# Fitting a minibinder to D-aminoacyl-tRNA deacylase

The only tryptophan in this D-aminoacyl-tRNA deacylase sequence lies on a strand near the end of the chain, in a surface of mixed hydrophobic and polar residues. That surface was the site for a 75-residue minibinder. All structures and binding outcomes here were computed, not measured.

Target: MIALIQRVTRASVTVEDEVTGKIGPGLLVLLGVEKEDDEQKANRLCERVLGYRIFSDADGKMNLNVQQAGGSVLVVSQFTLAADTERGMRPSFSGGAAPDRAQALYEYFVERCRQQAINTQTGRFAADMQVELVNDGPVTFWLQV

Starting binder: QIIIDSEDELEAVLEAIEQNPEIKKFEITVPPELFRPAILVMLDAADKKFKEVGKYIVTLNFKKDYITIIIEPAN

This is the structural model for those sequences.
Amino acid sequence: MIALIQRVTRASVTVEDEVTGKIGPGLLVLLGVEKEDDEQKANRLCERVLGYRIFSDADGKMNLNVQQAGGSVLVVSQFTLAADTERGMRPSFSGGAAPDRAQALYEYFVERCRQQAINTQTGRFAADMQVELVNDGPVTFWLQV
Amino acid sequence: QIIIDSEDELEAVLEAIEQNPEIKKFEITVPPELFRPAILVMLDAADKKFKEVGKYIVTLNFKKDYITIIIEPAN
């Protein structure tokens, strides 16, 4: 399971001209669900994303995770993150989970974030989406379990 | 707007951005299968280009047949 995370000052998702999710300071999380993913991997990835120390403390040191910083998360499903790019000139999506399983694990991941008492906003699974963010960086990480 | 069909074209775009300090806004369109390498390249280029300003806006348009990545300075 893959998370591309970006520290943001704000982010939002728009579908058919309606905002489906919006956050202030926090993390944009682009989530890719892989073929062999399960709830155990979703739990581990959620722990790593929410526990990642990339927020500044009072001394300006990146010692805080998103929860300790009082931040929010915006979780957007993106199956193209599970693409296999090691096979020459054309990537394949053979590493990605089937849509029903991907949706189930995406929703499970979102619920795990909410169980940590973090404001968790979402896009719309498999919709045409416009995602807008202002970076608070440079803080961008690829996390995979 | 630059339309990208391969990873080699992504590297060429990164190099062109680095060699042209006057370019402030980047817009690329990729097929969905190239989003993973495209977003990583584009964010790396943005972090380098806006290092002193520190903030930039990213707009991702996810469509069925293509994805557009737009990066521009935050005000």

The binder's second helix lay across the target, with F35 against target L30, Q78, T80 and L81, and R36 and L40 against the tryptophan, W142. Its third strand paired with target M129 through N135. Each round altered the template, meaning the best design so far.

## Round 1: K63N

K63N, in the loop after the binder's third strand, was predicted to be neutral. Lysine had rested against target D128, whereas asparagine hydrogen-bonded to it, and binder N61 gained a hydrogen bond to target Q130. These bonds may have done little more than replace bonds to water. The template was unchanged.

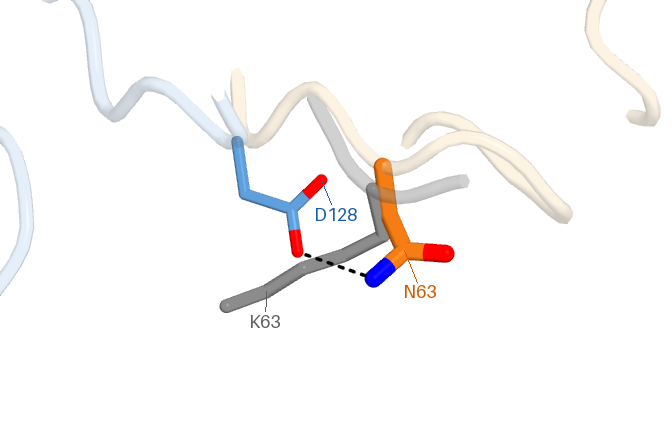
K63N beside target D128, with the old side chain in gray, the new one in orange and target residues in blue. Each close-up shows one of several predicted models, with close polar atoms joined by dashes; the description keeps to bonds found in a majority of the models.

## Round 2: L43I and V58L

With L43I in the helix and V58L in the strand, predicted affinity increased. Position 43 moved its contact from target Q6 to T140, whose methyl group can suit isoleucine. L58 kept valine's backbone pairing and side-chain contact with target L133, while binder G54 gained a backbone hydrogen bond to target G137. This round alone could not divide the credit, and both substitutions entered the template.

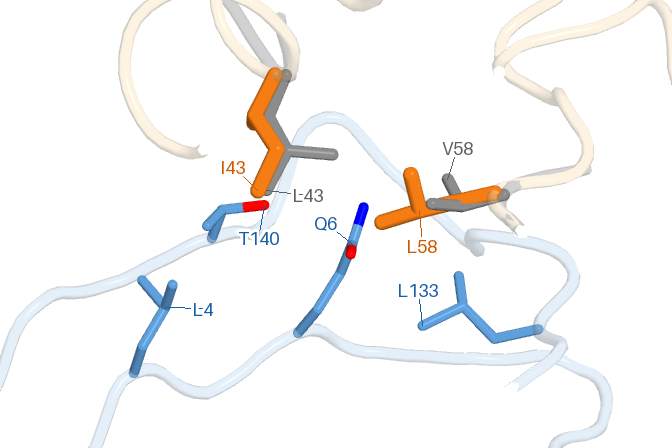
V58L and L43I with target L4, Q6, L133 and T140.

## Round 3: P32N

P32N, at the start of the helix, left predicted affinity about the same. Proline had only grazed target T80 and F93; asparagine lay against both and reached F79. Binder K55 also regained a salt bridge with target D136 seen in the starting design. The extra contacts brought no clear benefit, so the substitution was set aside.

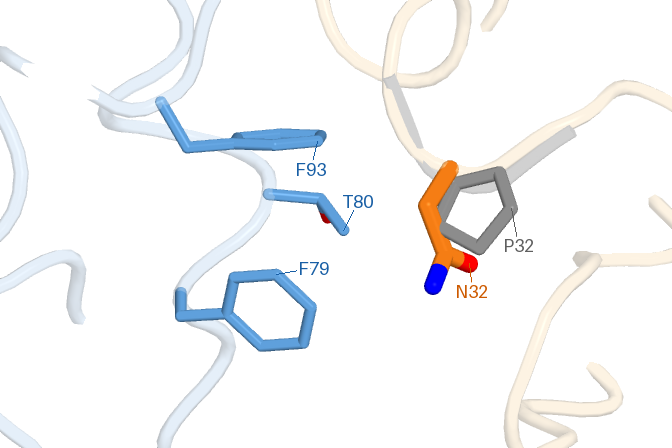
P32N with target F79, T80 and F93.

## Round 4: K55S

K55S, early in the strand, came out ahead in the prediction. Lysine had leaned on target V134, while serine only brushed V134, N135 and P138. Next door, however, binder Y56 gained a hydrogen bond to target N135 and contact with P138. Binder R36 also settled against target L81, although I57 left target E132. The smaller side chain may have let its neighbor seat better. S55 joined the template.

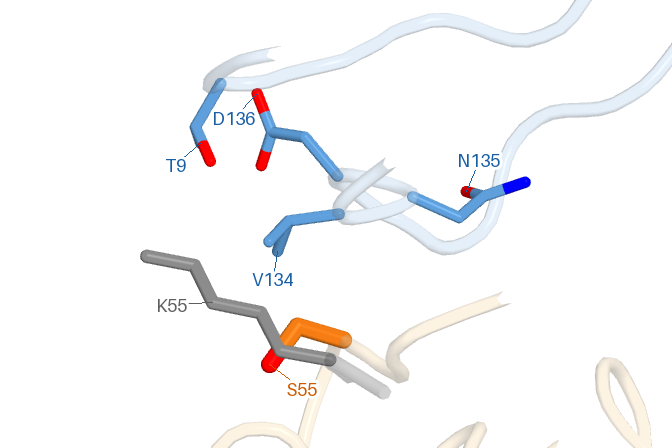
K55S with target T9, V134, N135 and D136.

## Round 5: F35L, D47Q, F50W and F62K

Combining F35L, D47Q and F50W in the helix with F62K in the strand was predicted to be severely damaging. L35 kept target Q78 and L81 but lost L30 and T80. K62 hydrogen-bonded to target Q78 and the S77 backbone, but gave up phenylalanine's packing against V131. Q47 still met target P138, and W50 found no lasting contact.

Binder R36 also lost its hydrogen bond to the target L81 backbone, and L40 left target W142. Removing two aromatic rings from the interface is a plausible cause, though no substitution was isolated. None was kept.

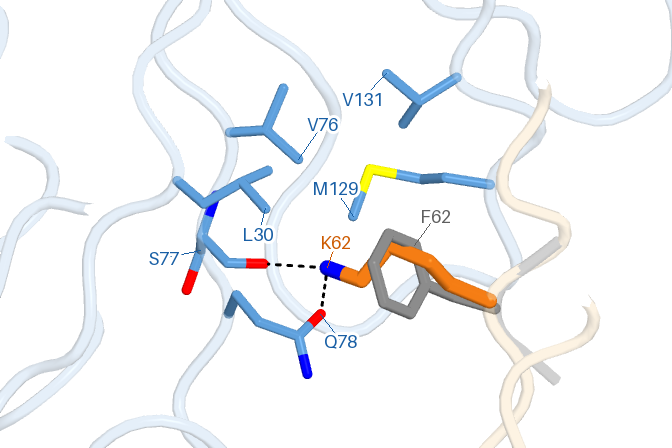
F62K with target L30, V76, S77, Q78, M129 and V131.

## Round 6: P32N and T59I

Pairing P32N with the strand substitution T59I was predicted to be tolerated, with no clear gain. N32 again lay against target T80 and F93. I59 kept threonine's contact with target Q130 and added E132, polar partners that probably offer little reward for a more hydrophobic side chain. The template stood.

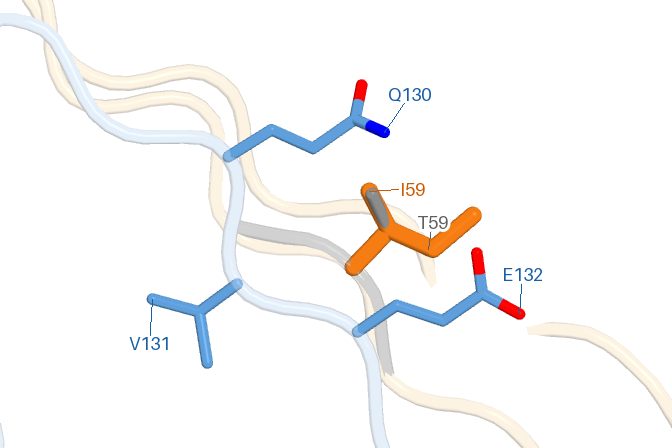
T59I with target Q130, V131 and E132.

## Round 7: S6T, I23L, P32N and V41G

Together, the loop substitutions S6T and I23L and the helix substitutions P32N and V41G were expected to enhance affinity. Only N32 made steady contact with the target, at T80, and P32N alone had been neutral in an earlier template. The contacts do not explain the gain, which might reflect an adjustment within the binder. All four were carried forward.

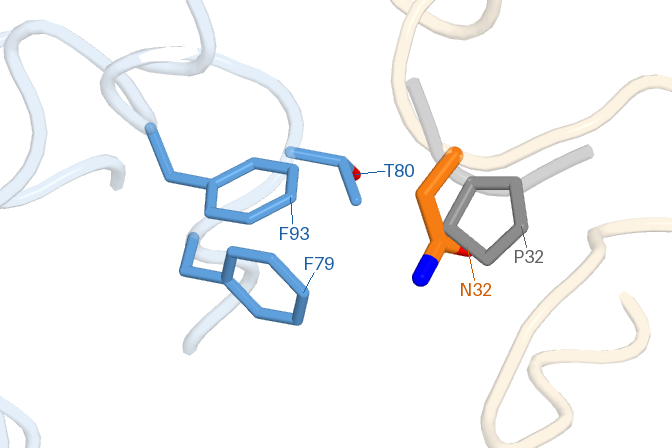
P32N with target F79, T80 and F93.

## Round 8: L40R

L40R, in the middle of the helix, made little difference to predicted affinity. Like leucine, arginine lay against target W142, plausibly because its long stem and flat charged tip both suit an aromatic ring. Nearby, binder I39 switched from target L4 to W142, I43 took over L4, and F35 left target Q78. The template retained L40.

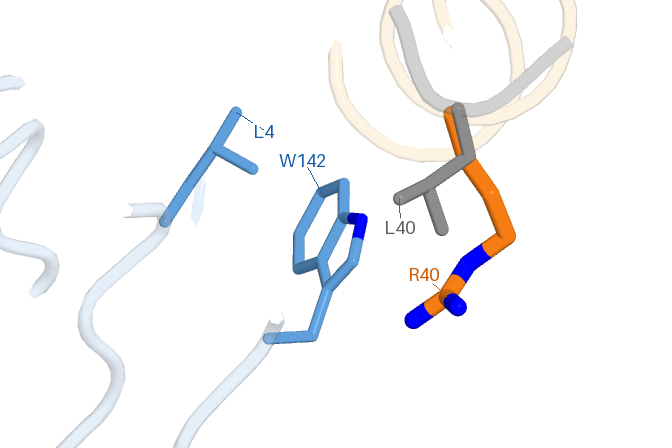
L40R with target L4 and W142.

## Round 9: L58E

The strand substitution L58E was predicted to be neutral. Glutamate preserved the backbone pairing and packing with target L133, and added a hydrogen bond to target Q6. That bond may have offset the cost of placing a charge beside a hydrophobic residue. L58 stayed.

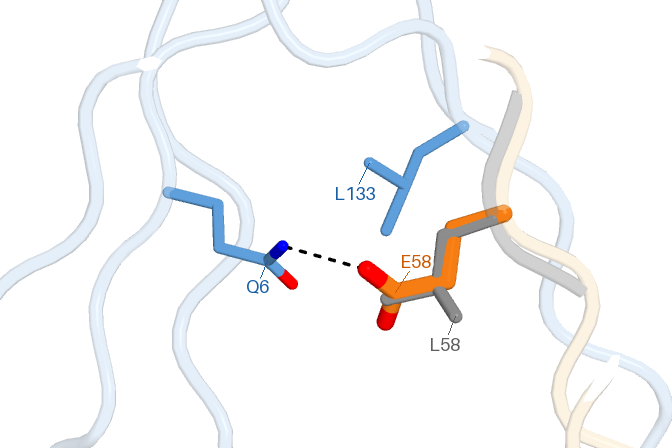
L58E with target Q6 and L133.

## Round 10: L34F and F50W

Predicted affinity decreased with L34F and F50W, both in the helix. L34 had skimmed target T85 and F50 had skimmed P138, but neither larger replacement held a contact. The hydrogen bond from binder R36 to target L81 disappeared, as did binder Y56's contact with target P138. Added bulk may have unsettled the helix, and the pair was dropped.

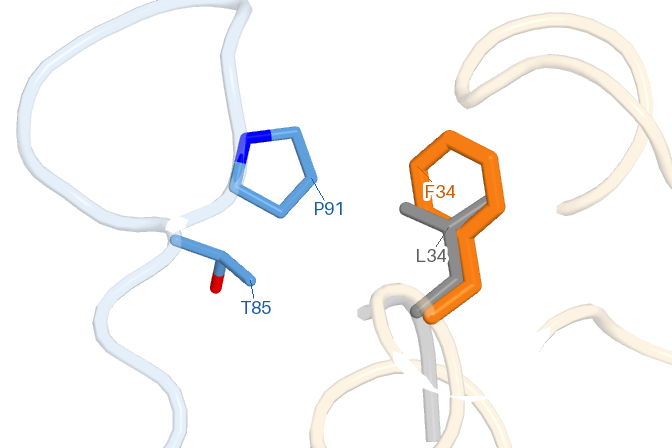
L34F with target T85 and P91.

## Round 11: F35W, L40V, N61D and K64I

A variant carrying F35W and L40V in the helix, N61D in the strand and K64I in the following loop fell far behind in the prediction. It had no reliable binding pose, so its contacts could not be read. Tryptophan might have crowded F35's place against target Q78, T80 and L81, and valine might have fallen short of W142. Previously, N61 had only grazed the target and K64's backbone had bonded to target D128. The cause remained unresolved, and nothing was kept.

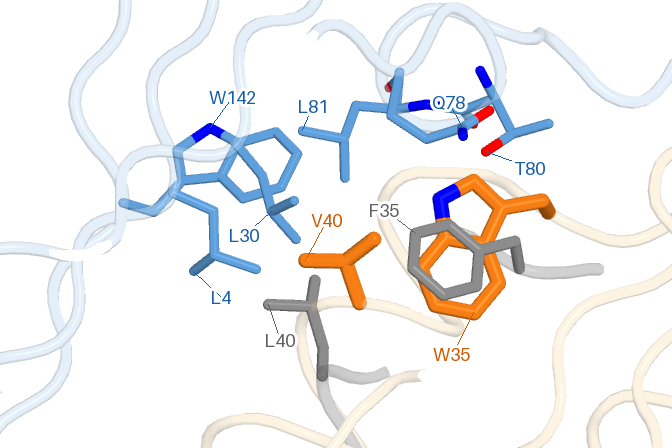
F35W and L40V, laid onto the earlier design's pose, with target L4, L30, Q78, T80, L81 and W142.

## Round 12: G54L

G54L, in the loop leading into the strand, was predicted to be deleterious. Leucine kept the backbone hydrogen bond to target G137 and added side-chain contact there, while binder S55 bonded to the target N135 backbone. But binder Y56 lost its side-chain bond to N135 and its contact with target P138, and R36 lost its bond to target L81. Glycine's compactness or flexibility may help this loop fit, and it remained in the template.

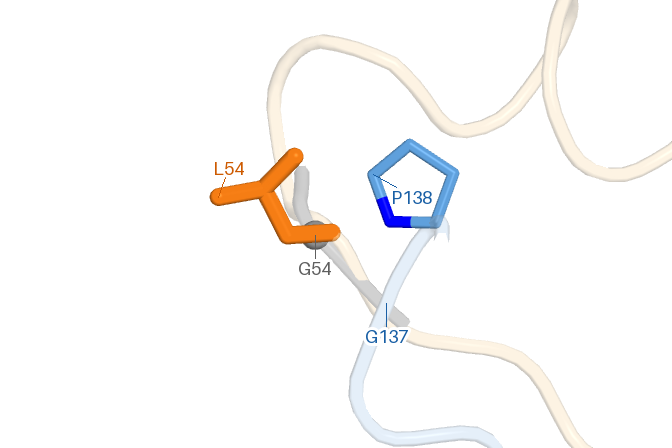
G54L with target G137 and P138.

## Round 13: E33K, L34N, D47F and L60N

E33K, L34N and D47F in the helix, together with L60N in the strand, were expected to reduce affinity sharply. N60 maintained backbone pairing with target V131 but lost leucine's hydrophobic contact with L30. Positions 33 and 34 remained marginal, and F47 met target P138 as aspartate had.

The binder shifted, breaking the contacts of F35, R36 and L40 with target T80, L81 and W142, respectively. A polar amide at 60 is a reasonable but unproven suspect. The set was discarded.

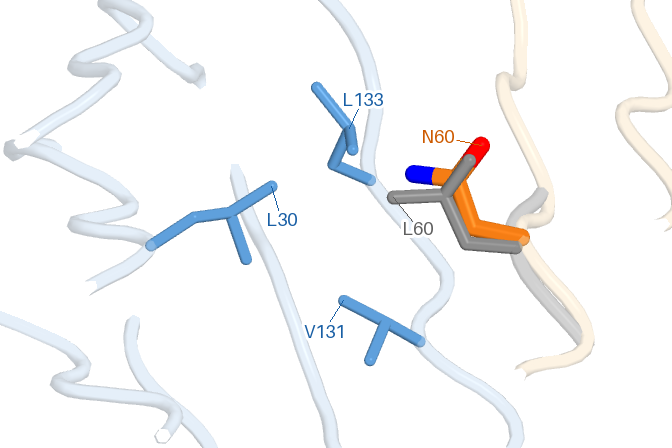
L60N with target L30, V131 and L133.

## Round 14: N61F

Predicted affinity held roughly steady with N61F in the strand. Asparagine had lightly touched target M129 and Q130. Phenylalanine rested on Q130, but binder T59 lost its own contact there, suggesting that one contact simply replaced another. N61 was retained.

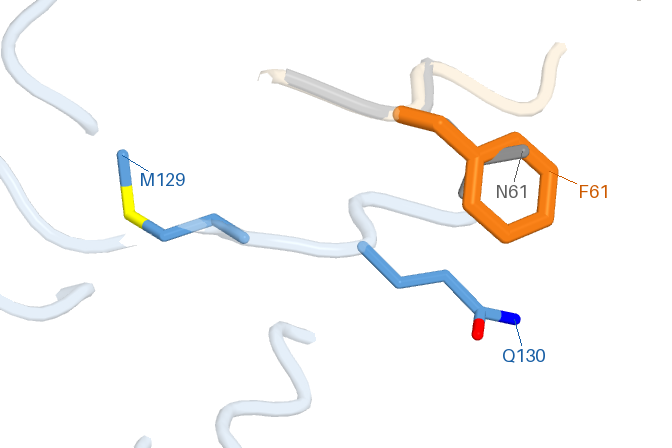
N61F with target M129 and Q130.

## Round 15: I57V and K63R

I57V in the strand and K63R just beyond it were predicted to be tolerated, without an advantage. Like isoleucine, valine only skirted target E132, L133 and V134. Arginine preserved both the positive charge and the contact with target D128. These conservative substitutions changed little and were not adopted.

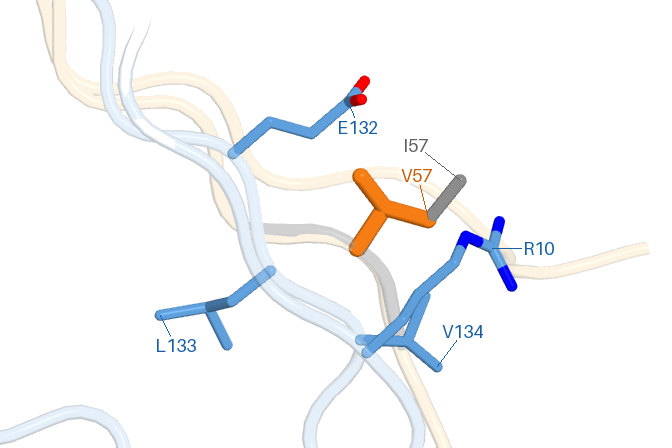
I57V with target R10, E132, L133 and V134.

## Round 16: L58V

Restoring the strand's original valine with L58V decreased predicted affinity. Valine still paired with and touched target L133, but binder G54, Y56 and R36 lost hydrogen bonds to target G137, Q6 and L81, respectively. Gains elsewhere, including binder F35 reaching target L30, did not compensate.

Leucine and glutamate both extend farther than valine and branch farther from the backbone, so shape may matter more here than hydrophobicity. The result also suggests that V58L contributed in round 2. The template kept L58.

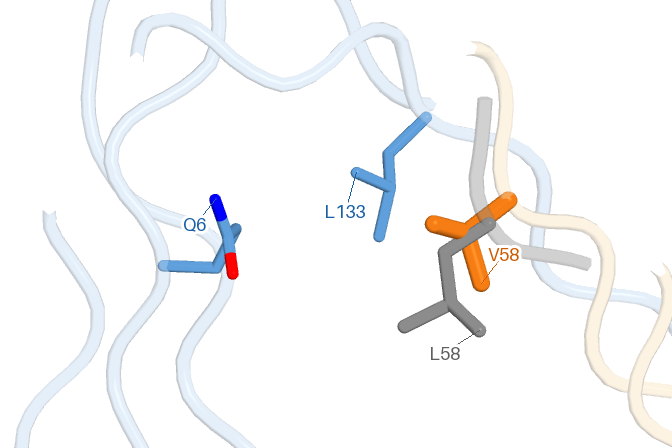
L58V with target Q6 and L133.

## Round 17: S55Q and L58V

The strand pair S55Q and L58V came out behind in the prediction. Q55 lay against target V134, as lysine once had, and V58 stayed on target L133. Binder Y56 lost target Q6 and P138, and R36 lost its bond to target L81. The P138 loss fits the idea that long side chains at 55 hinder Y56, but L58V alone had already been unfavorable, so glutamine's share was uncertain. Neither was kept.

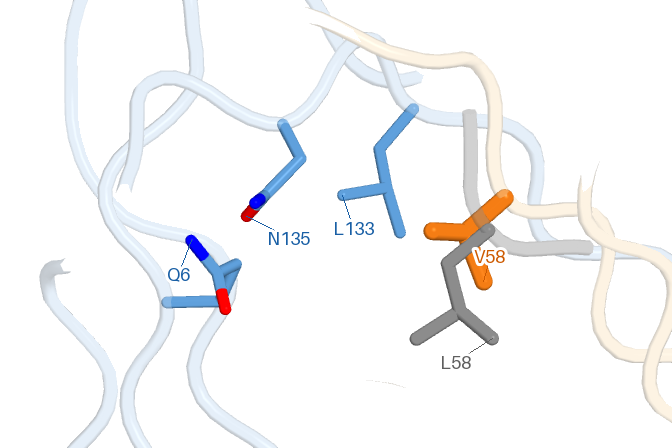
L58V with target Q6, L133 and N135.

## Round 18: Y56I

Y56I, in the strand, was expected to reduce affinity greatly. Tyrosine had hydrogen-bonded to target Q6 and N135 and lain against N135 and P138. Isoleucine preserved backbone bonding and packing with N135, but lost the side-chain hydrogen bonds and the P138 contact. Binder R36 again lost its bond to target L81. This part of the site appears to suit a long, flat side chain with a polar tip. Y56 remained.

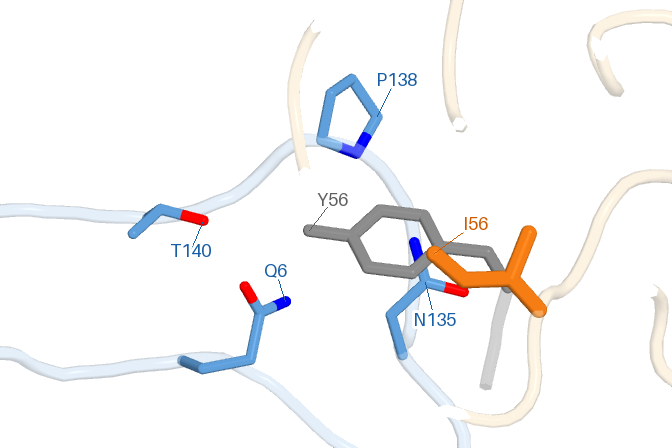
Y56I with target Q6, N135, P138 and T140.

## What the target wants

The best design overall came from round 7, combining S6T, I23L, P32N, V41G, L43I, K55S and V58L. It was predicted to bind far better than the starting design, with a confidently modelled interface.

Final binder: QIIIDTEDELEAVLEAIEQNPELKKFEITVPNELFRPAILGMIDAADKKFKEVGSYILTLNFKKDYITIIIEPAN

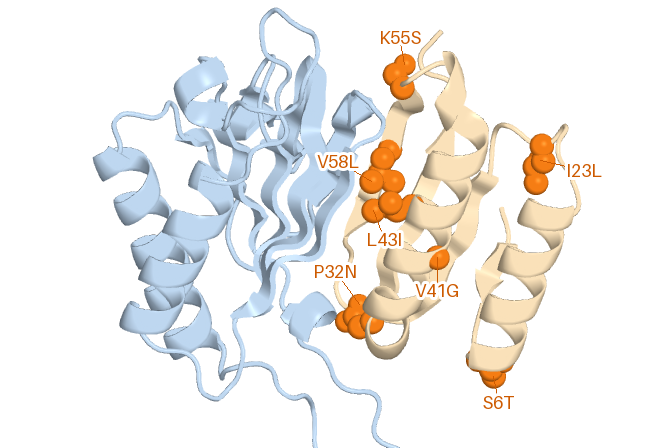
The final complex, with the target in pale blue, the binder in pale orange and side chains that differ from the start as orange spheres.

The predictions favor a binder strand paired along target M129 through N135, with tyrosine at binder position 56 reaching target Q6, N135 and P138. Just before it, they favor glycine at 54 and a small serine at 55. Position 58 suits leucine or glutamate against target L133. Hydrophobic L60 and F62, facing target L30 and V131, look worth preserving, although they were only replaced in combinations.

On the helix, the predictions favor keeping F35 against target T80 and L81, with I39 and I43 meeting target L4 and T140. Target W142 accepts leucine or arginine at binder position 40. Binder R36 was never substituted, but its hydrogen bond to the target L81 backbone vanished in every unfavorable variant with a readable pose, making it a likely sign of a well-seated helix.

The clearest things to avoid, by these predictions, are isoleucine at 56, valine at 58 and leucine at 54, followed by added bulk at 34 and 50 together. The substitutions tried at 57, 59, 61 and 63 offered little, even when they added contacts.